# Mutating a nanobody against a DUF4160 protein

The target is a bacterial DUF4160 domain-containing protein. Its modelled binding site combines a strand, which offers backbone hydrogen bonds, with a helical surface of hydrophobic and acidic side chains.

Target sequence: MPTLRIDGYKFRFYSSDQLEPQHVHVLRDKNVAKIWLRPVSVQYNRGYRSEELNAILRLTRENQAVLLEAWYGYFSK

Starting nanobody: QVQLVESGGGLVQAGGTLKLSCAASGSISSLFYMAWYRQAPGKQRELVASIFNSGTIDYADSVKGRFTISKDNAENTLYLRMNSLKPEDTAVYYCKAVRIPRGILTRYWGQGTQVTVSS

Modelled complex:
């Protein structure tokens, strides 16, 4: 599973997710959020407090282009 | 560390042309993504144009057809050719670079260059 690490978070892509719109799982410690990439929004959040989740969303928007390029590079093969 | 140095800004009349340069130096073997952003007074920094090492290029809707991003890989220099400039293009223009060494995304910014478009 491809993973990009950004600011201490793991942005992970799962192969089973190819049938869904572009998304990423953002992991730190025991917390996980599933975040859509077009547009950037939360599908679910397990463990993150609201302030940290908002910071994760800002971080995801700032790096959306890189995350989408990584998504297509991974799944187009 | 990556250093980014912008140049080519200045004062130009509406309808004019400028070419911005961003020279990248330092630990540049892993450059994945470079981009131009701009920030007008009182506004948030916004993406203008970007280029990936794959060759993928994106533009903001407000500059499509007027601005051209390009990169000289031999010189590691990013360019932005700005045609048909409008007063609303007035901003500080910033160069951004991204490296992903061993999967860790690292962002770098230049100091910015001022572009002022007078009517």
């Amino acid at each position: 599973m491809p993973t990009l690490r950004i600011d201490g978070y793991k942005f992970r892509f799962y192969s089973s997710d190819q049938l869904e719109p572009q998304h990423v799982h953002v992991l730190r410690d025991k917390n996980v959020a599933k975040i859509w990439l077009r547009p950037v929004s939360v599908q679910y959040n397990r463990g993150y407090r609201s302030e940290e989740l908002n910071a994760i969303l800002r971080l995801t928007r700032e790096n959306q282009a890189v995350l989408l390029e990584a998504w297509y590079g991974y799944f187009s093969k | 560390q990556v250093q980014l140095v912008e140049s080519g800004g200045g004062l130009v009349q509406a309808g004019g042309t400028l070419k911005l340069s961003c020279a990248a130096s330092g630990s540049i073997s892993s450059l994945f993504y470079m981009a131009w952003y701009r920030q007008a007074p009182g506004k948030q920094r916004e993406l203008v144009a970007s280029i990936f090492n794959s060759g993928t290029i994106d533009y903001a809707d407000s500059v499509k057809g007027r601005f051209t991003i390009s990169k000289d890989n031999a010189e590691n220099t990013l360019y932005l050719r700005m045609n048909s400039l409008k007063p609303e293009d007035t901003a500080v223009y910033y160069c951004k670079a991204v490296r992903i060494p061993r999967g860790i995304l690292t962002r770098y910014w230049g100091q910015g260059t001022q572009v002022t478009v007078s009517s």

All structures and binding outcomes here were computed, not measured. Numbering is sequential along each chain, not an antibody scheme.

Initially, binder F32 and Y33 (CDR1) and F52 (CDR2) gathered around target V66 on the helix, while binder S54 hydrogen-bonded to target E69. CDR3 followed the target strand from L4 to I6, and its R107 formed salt bridges with target D7 and E62. Each candidate added binder mutations to the best design so far.

## 1. S54G + R107H

S54G + R107H was predicted to impair binding severely. No reliable pose emerged, but glycine cannot reproduce the serine's side-chain hydrogen bond to target E69. Histidine, short and mostly neutral, is probably also a poor substitute for arginine beside target D7 and E62.

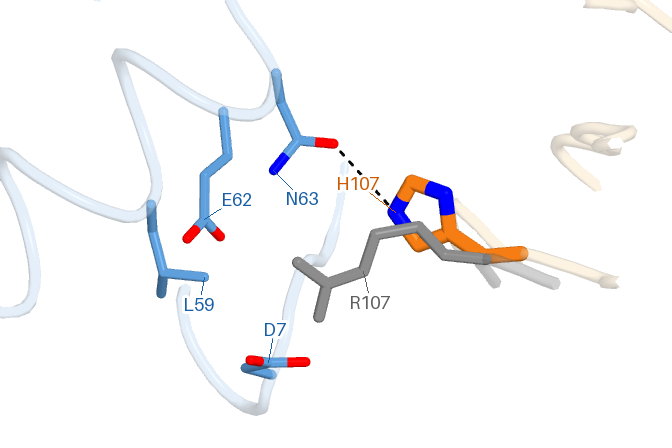
R107H beside target D7 and E62, with the old side chain gray, the new one orange and target residues blue. In every panel, a dashed line is a polar contact in that particular model; only those that persist from model to model count as bonds in the text.

## 2. M34V + T56R

With M34V + T56R, the modelled interaction got stronger. Binder T56 had only grazed target E69, whereas the longer, positive arginine formed a salt bridge with it. Position 34 made no consistent contact either way. Binder V98 also gained packing against target V66, while F52 lost it. The bridge is a plausible cause, though it was not tested alone. Both mutations were kept.

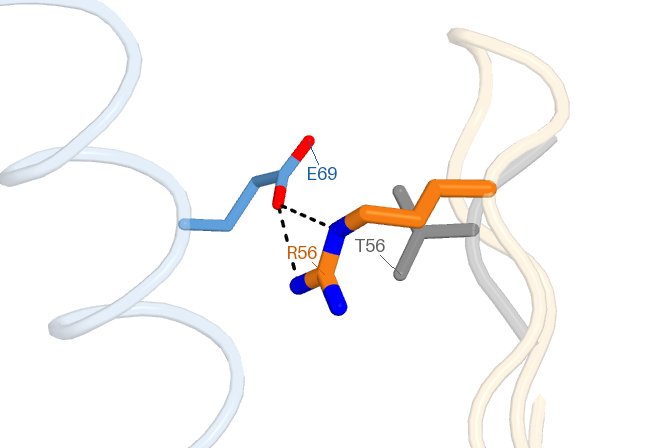
T56R and target E69.

## 3. F32Y + F52R

F32Y + F52R gave a large predicted loss, and the nanobody could not be placed with confidence. F32 had rested on target V66 and E69, and F52 on target A65 and E69. Despite the nearby glutamate, position 52 may need nonpolar packing more than a positive charge.

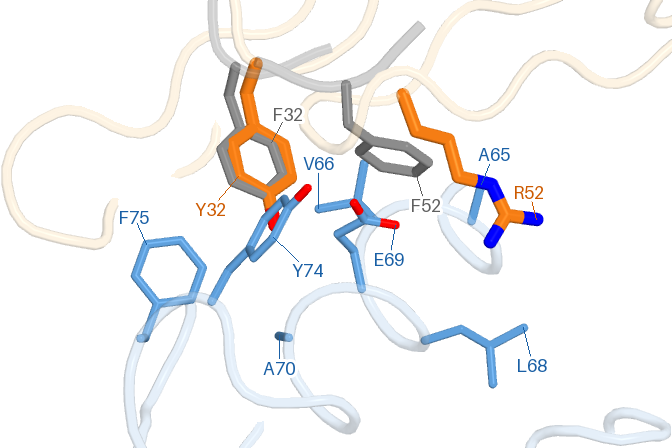
F32Y and F52R, with target residues including A65, V66 and E69.

## 4. D58E + I104T

D58E + I104T left predicted binding essentially unchanged. Neither acid at binder position 58 engaged the target consistently. I104 had packed against target R5, which the smaller threonine only brushed, suggesting that this packing was dispensable. The pair was not carried forward.

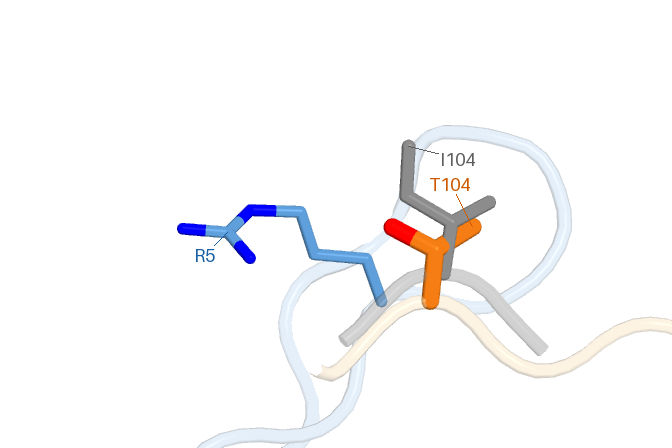
I104T next to target R5.

## 5. R56S + G103T

R56S + G103T was predicted to weaken binding. Serine gave up the salt bridge to target E69. Binder T103 kept the backbone hydrogen bond with target R5 and added further hydrogen bonding to it, while binder F52 regained target V66. The lost bridge may have outweighed these additions, so extra contacts need not mean a better prediction.

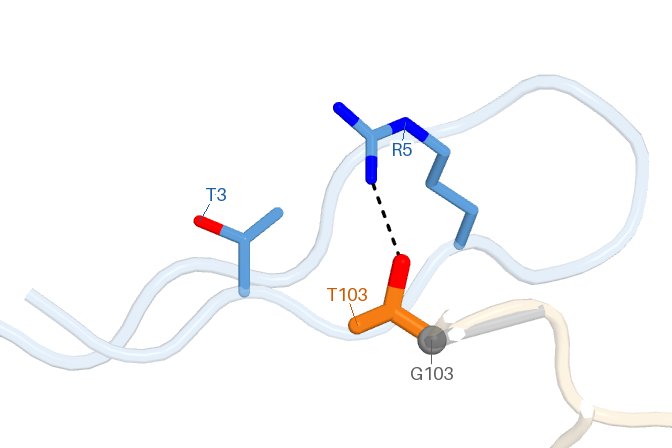
G103T with target T3 and R5.

## 6. S54D + G103P + L105D

The modelled interaction became far weaker with S54D + G103P + L105D. No dependable pose was found, and each mutation is suspect. Binder D54 would put an acid beside target E69. Proline lacks a backbone NH and could distort the pairing with target R5. Binder D105 would bring charge to where leucine had packed against target I6 and V66.

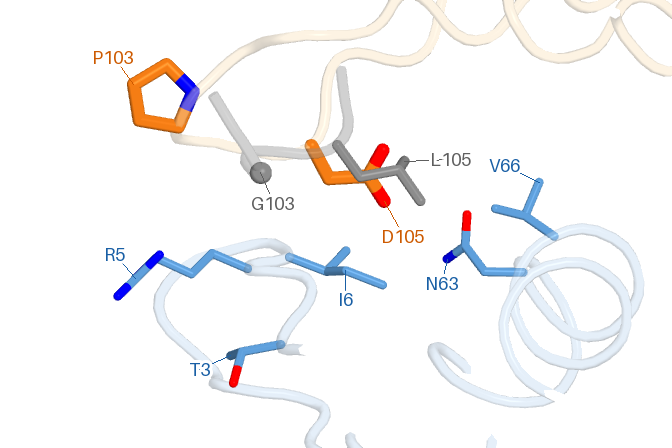
L105D and G103P laid onto the earlier design's pose, near target R5, I6 and V66.

## 7. F32Y + Y33V

F32Y + Y33V produced a predicted loss. Binder Y32 preserved the packing on target V66 and E69, but V33 scarcely reached V66, where tyrosine had covered both A65 and V66. At target E62, binder Y37 gained a hydrogen bond to the backbone and R107 lost packing. Removing the large ring at 33 seems the likelier problem.

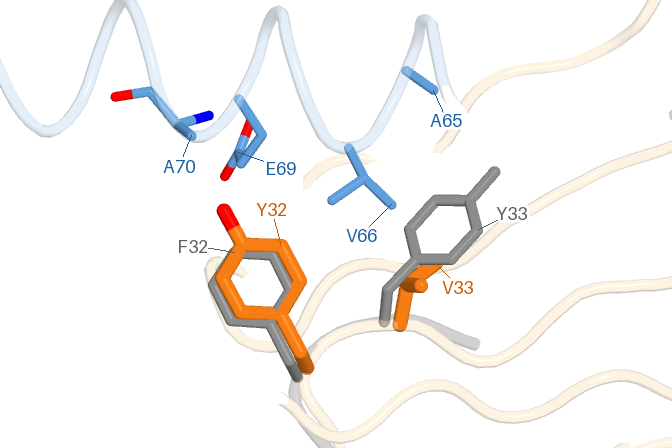
F32Y and Y33V with target A65, V66, E69 and A70.

## 8. Y33L + L105D

Y33L + L105D was predicted to weaken binding greatly, leaving no trustworthy pose. It removed the ring that lay against target A65 and V66, and again replaced the leucine beside target I6 and V66 with aspartate. Burying a charge there would probably be costly, although either mutation could be responsible.

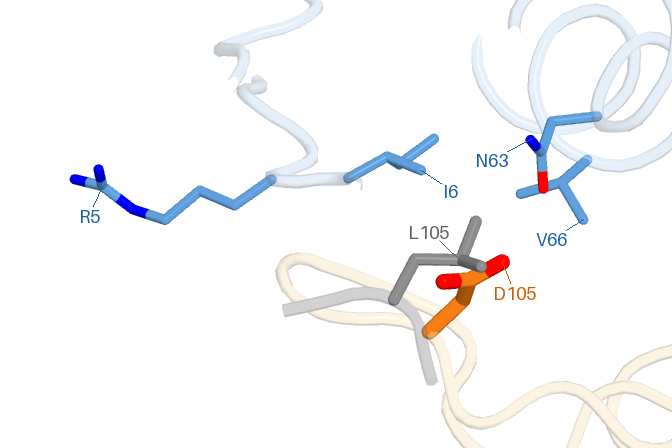
L105D among target R5, I6, N63 and V66.

## 9. V98I + R102D + I104T

V98I + R102D + I104T brought a predicted gain. Binder R102 had made no lasting contact, but D102 formed a backbone hydrogen bond to target R5, and T104 replaced packing on R5 with a hydrogen bond. Removing a positive charge near that arginine may also have helped. Since I104T brought no predicted gain in candidate 4, any benefit from it probably depends on its neighbours.

Binder I98 only skimmed target V66, which L105 left and F52 regained. Binder Y33 lost target A65, and binder K96 lost its hydrogen bond to the target E62 backbone. All three mutations were kept.

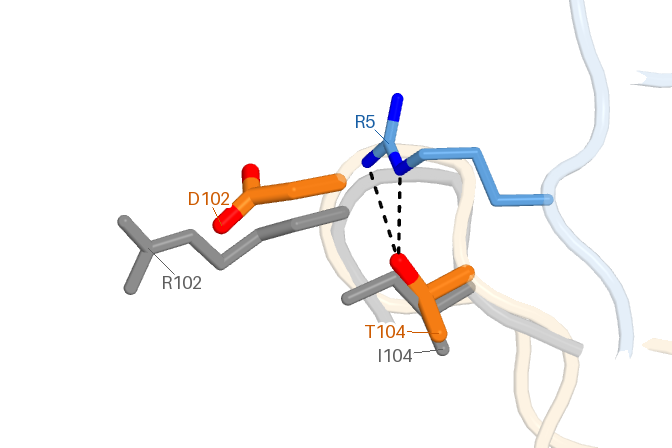
I104T and R102D around target R5.

## 10. Y33N + G103K

Y33N + G103K made the modelled interaction much weaker. The small, polar N33 lost the tyrosine's packing on target V66, while K103 retained the backbone bond with target R5. Binder T104 and L105 gained packing on target R5 and V66 respectively, and R107 gained a salt bridge to target E62, without compensating. As in candidate 7, losing Y33 is the likelier explanation.

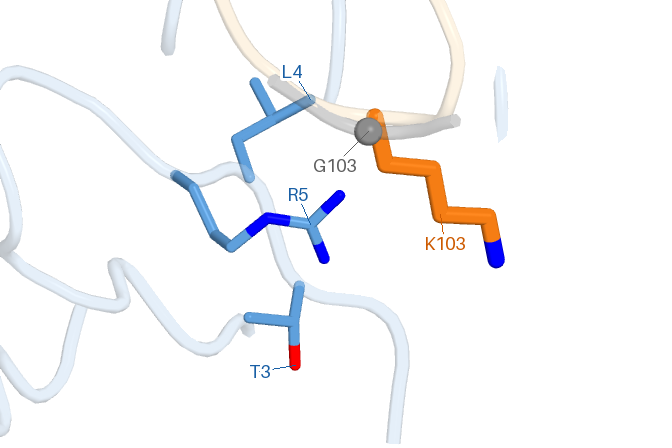
G103K alongside target T3, L4 and R5.

## 11. I100L + G103S + T104W

A large predicted loss followed I100L + G103S + T104W, with no convincing pose. I100 had packed on target L4, while G103 and T104 had hydrogen-bonded to target R5. Tryptophan removes the threonine hydroxyl and might crowd the strand, but its effect was not isolated.

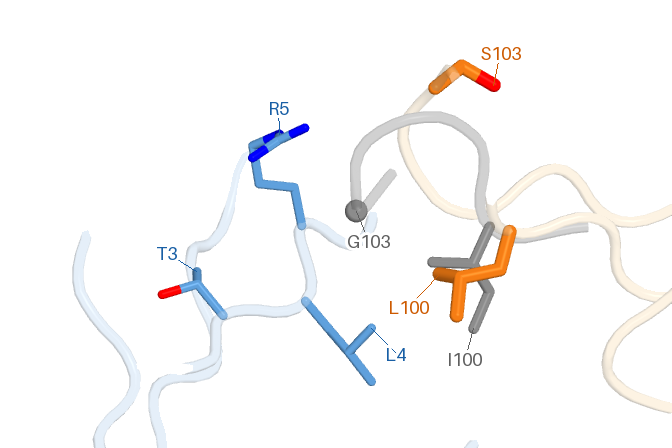
G103S and I100L laid onto the earlier design's pose, with target T3, L4 and R5.

## 12. Y33H + I100V + L105Y

Y33H + I100V + L105Y was predicted to impair binding sharply, and the pose was too uncertain to read. The original side chains had packed on target V66, L4 and I6, respectively. A more polar ring, a shorter branch and a bulkier residue may together have spoiled this hydrophobic fit.

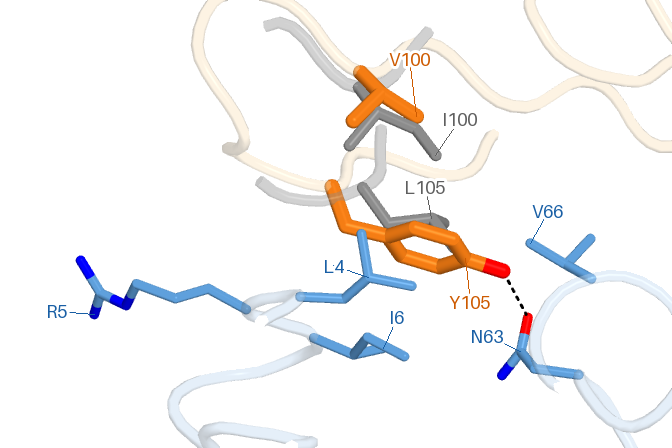
L105Y and I100V with target residues including L4, I6 and V66.

## 13. T104W + R107K

With T104W + R107K, the modelled interaction got far weaker and no reliable placement remained. T104 had hydrogen-bonded to target R5, and R107 had paired with target D7. Lysine keeps the charge but lacks arginine's reach and forked hydrogen-bonding group. However, T104W also appeared in candidate 11, so lysine cannot be singled out.

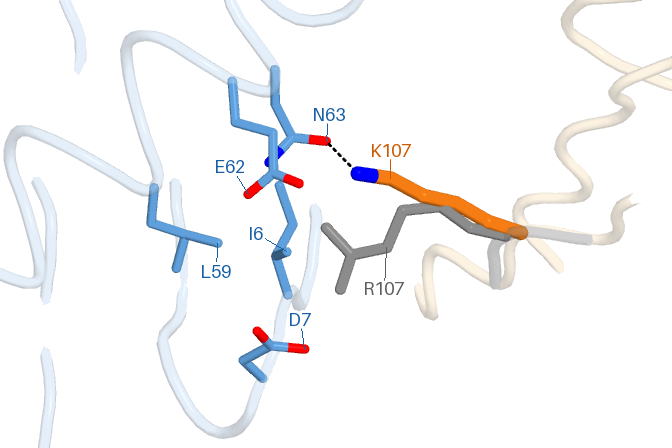
R107K with target residues including D7 and E62.

## 14. F52M + G103W

Predicted binding stayed about the same with F52M + G103W. Methionine covered target A65, V66 and E69 as phenylalanine had, suggesting that position 52 needs no ring. Binder W103 kept the backbone bond with target R5, and T104 gained packing there. Position 103 may tolerate bulk because it interacts through its main chain. Neither mutation was kept.

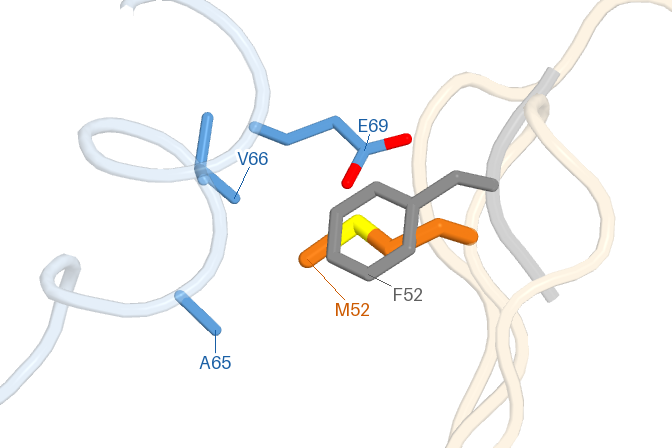
F52M against target A65, V66 and E69.

## 15. F52L + G103N

F52L + G103N was predicted to improve binding. Leucine retained the packing on target A65, V66 and E69, and asparagine retained the backbone bond with target R5. Binder S54 added a backbone hydrogen bond to E69 and T104 packed against R5, although R56 lost its salt bridge. Leucine may have let CDR2 settle differently, but the contacts do not show which mutation mattered. Both were carried forward.

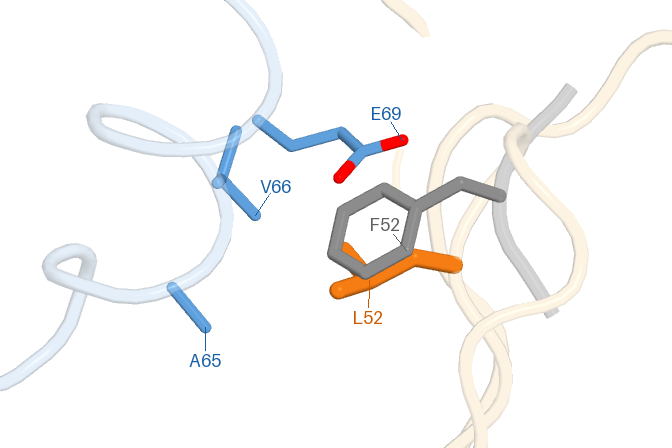
F52L against target A65, V66 and E69.

## 16. F32L + L52R + T104G

F32L + L52R + T104G led to a large predicted loss, without a credible pose. It removed the ring resting on target V66 and E69, along with the threonine side chain that engaged target R5. As in candidate 3, it also put arginine at 52, where a charge may suit the helical patch poorly.

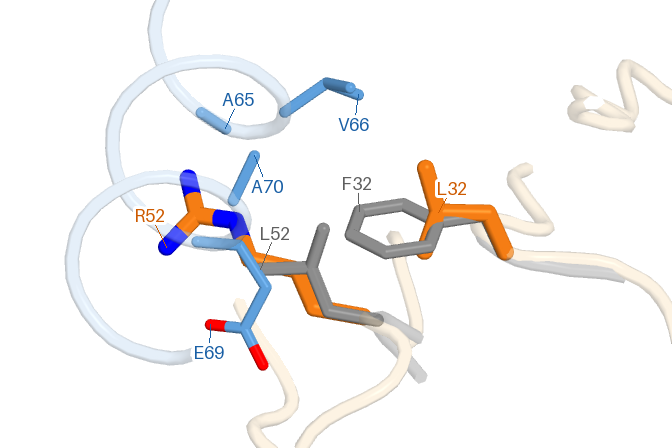
L52R and F32L laid onto the earlier design's pose, with target A65, V66, E69 and A70.

## The resulting design and what the target favors

Candidate 15 was the best overall, carrying M34V + F52L + T56R + V98I + R102D + G103N + I104T. Its predicted binding was far stronger than the starting nanobody's, with moderate confidence in the modelled interface.

Final sequence: QVQLVESGGGLVQAGGTLKLSCAASGSISSLFYVAWYRQAPGKQRELVASILNSGRIDYADSVKGRFTISKDNAENTLYLRMNSLKPEDTAVYYCKAIRIPDNTLTRYWGQGTQVTVSS

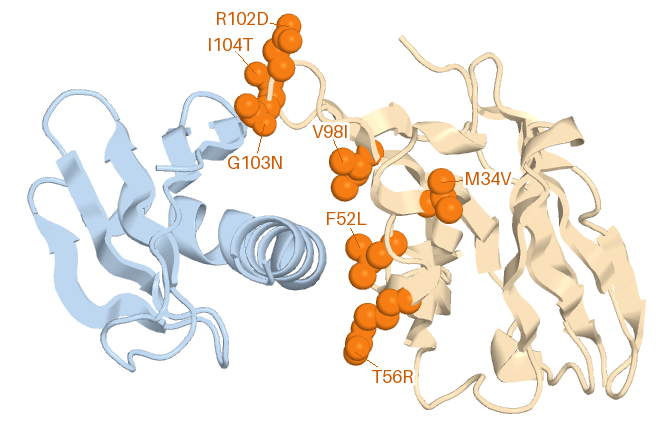
The final complex, with the target pale blue, the binder pale orange and side chains that differ from the start as orange spheres.

On the helix, the predictions favor hydrophobic cover around target V66: aromatic rings at binder 32 and 33, and a nonpolar residue such as leucine at 52. Target E69 suits a hydrogen-bond donor such as binder S54. Arginine at 56 may help, though its salt bridge did not persist.

Along the strand, they favor aliphatic binder I100 and L105 against target L4 and I6, and hydrogen bonds from binder 102 to 105 to target R5, with a small hydroxyl side chain at 104. Position 103 kept its backbone bond with varied side chains. Binder R107 supplies the positive partner for target D7.

The predictions argue against replacing Y33 or R107, and against glycine or aspartate at 54, arginine at 52, proline at 103, tryptophan at 104, and aspartate or tyrosine at 105. Each of these warnings comes from combined mutations, so none is established alone.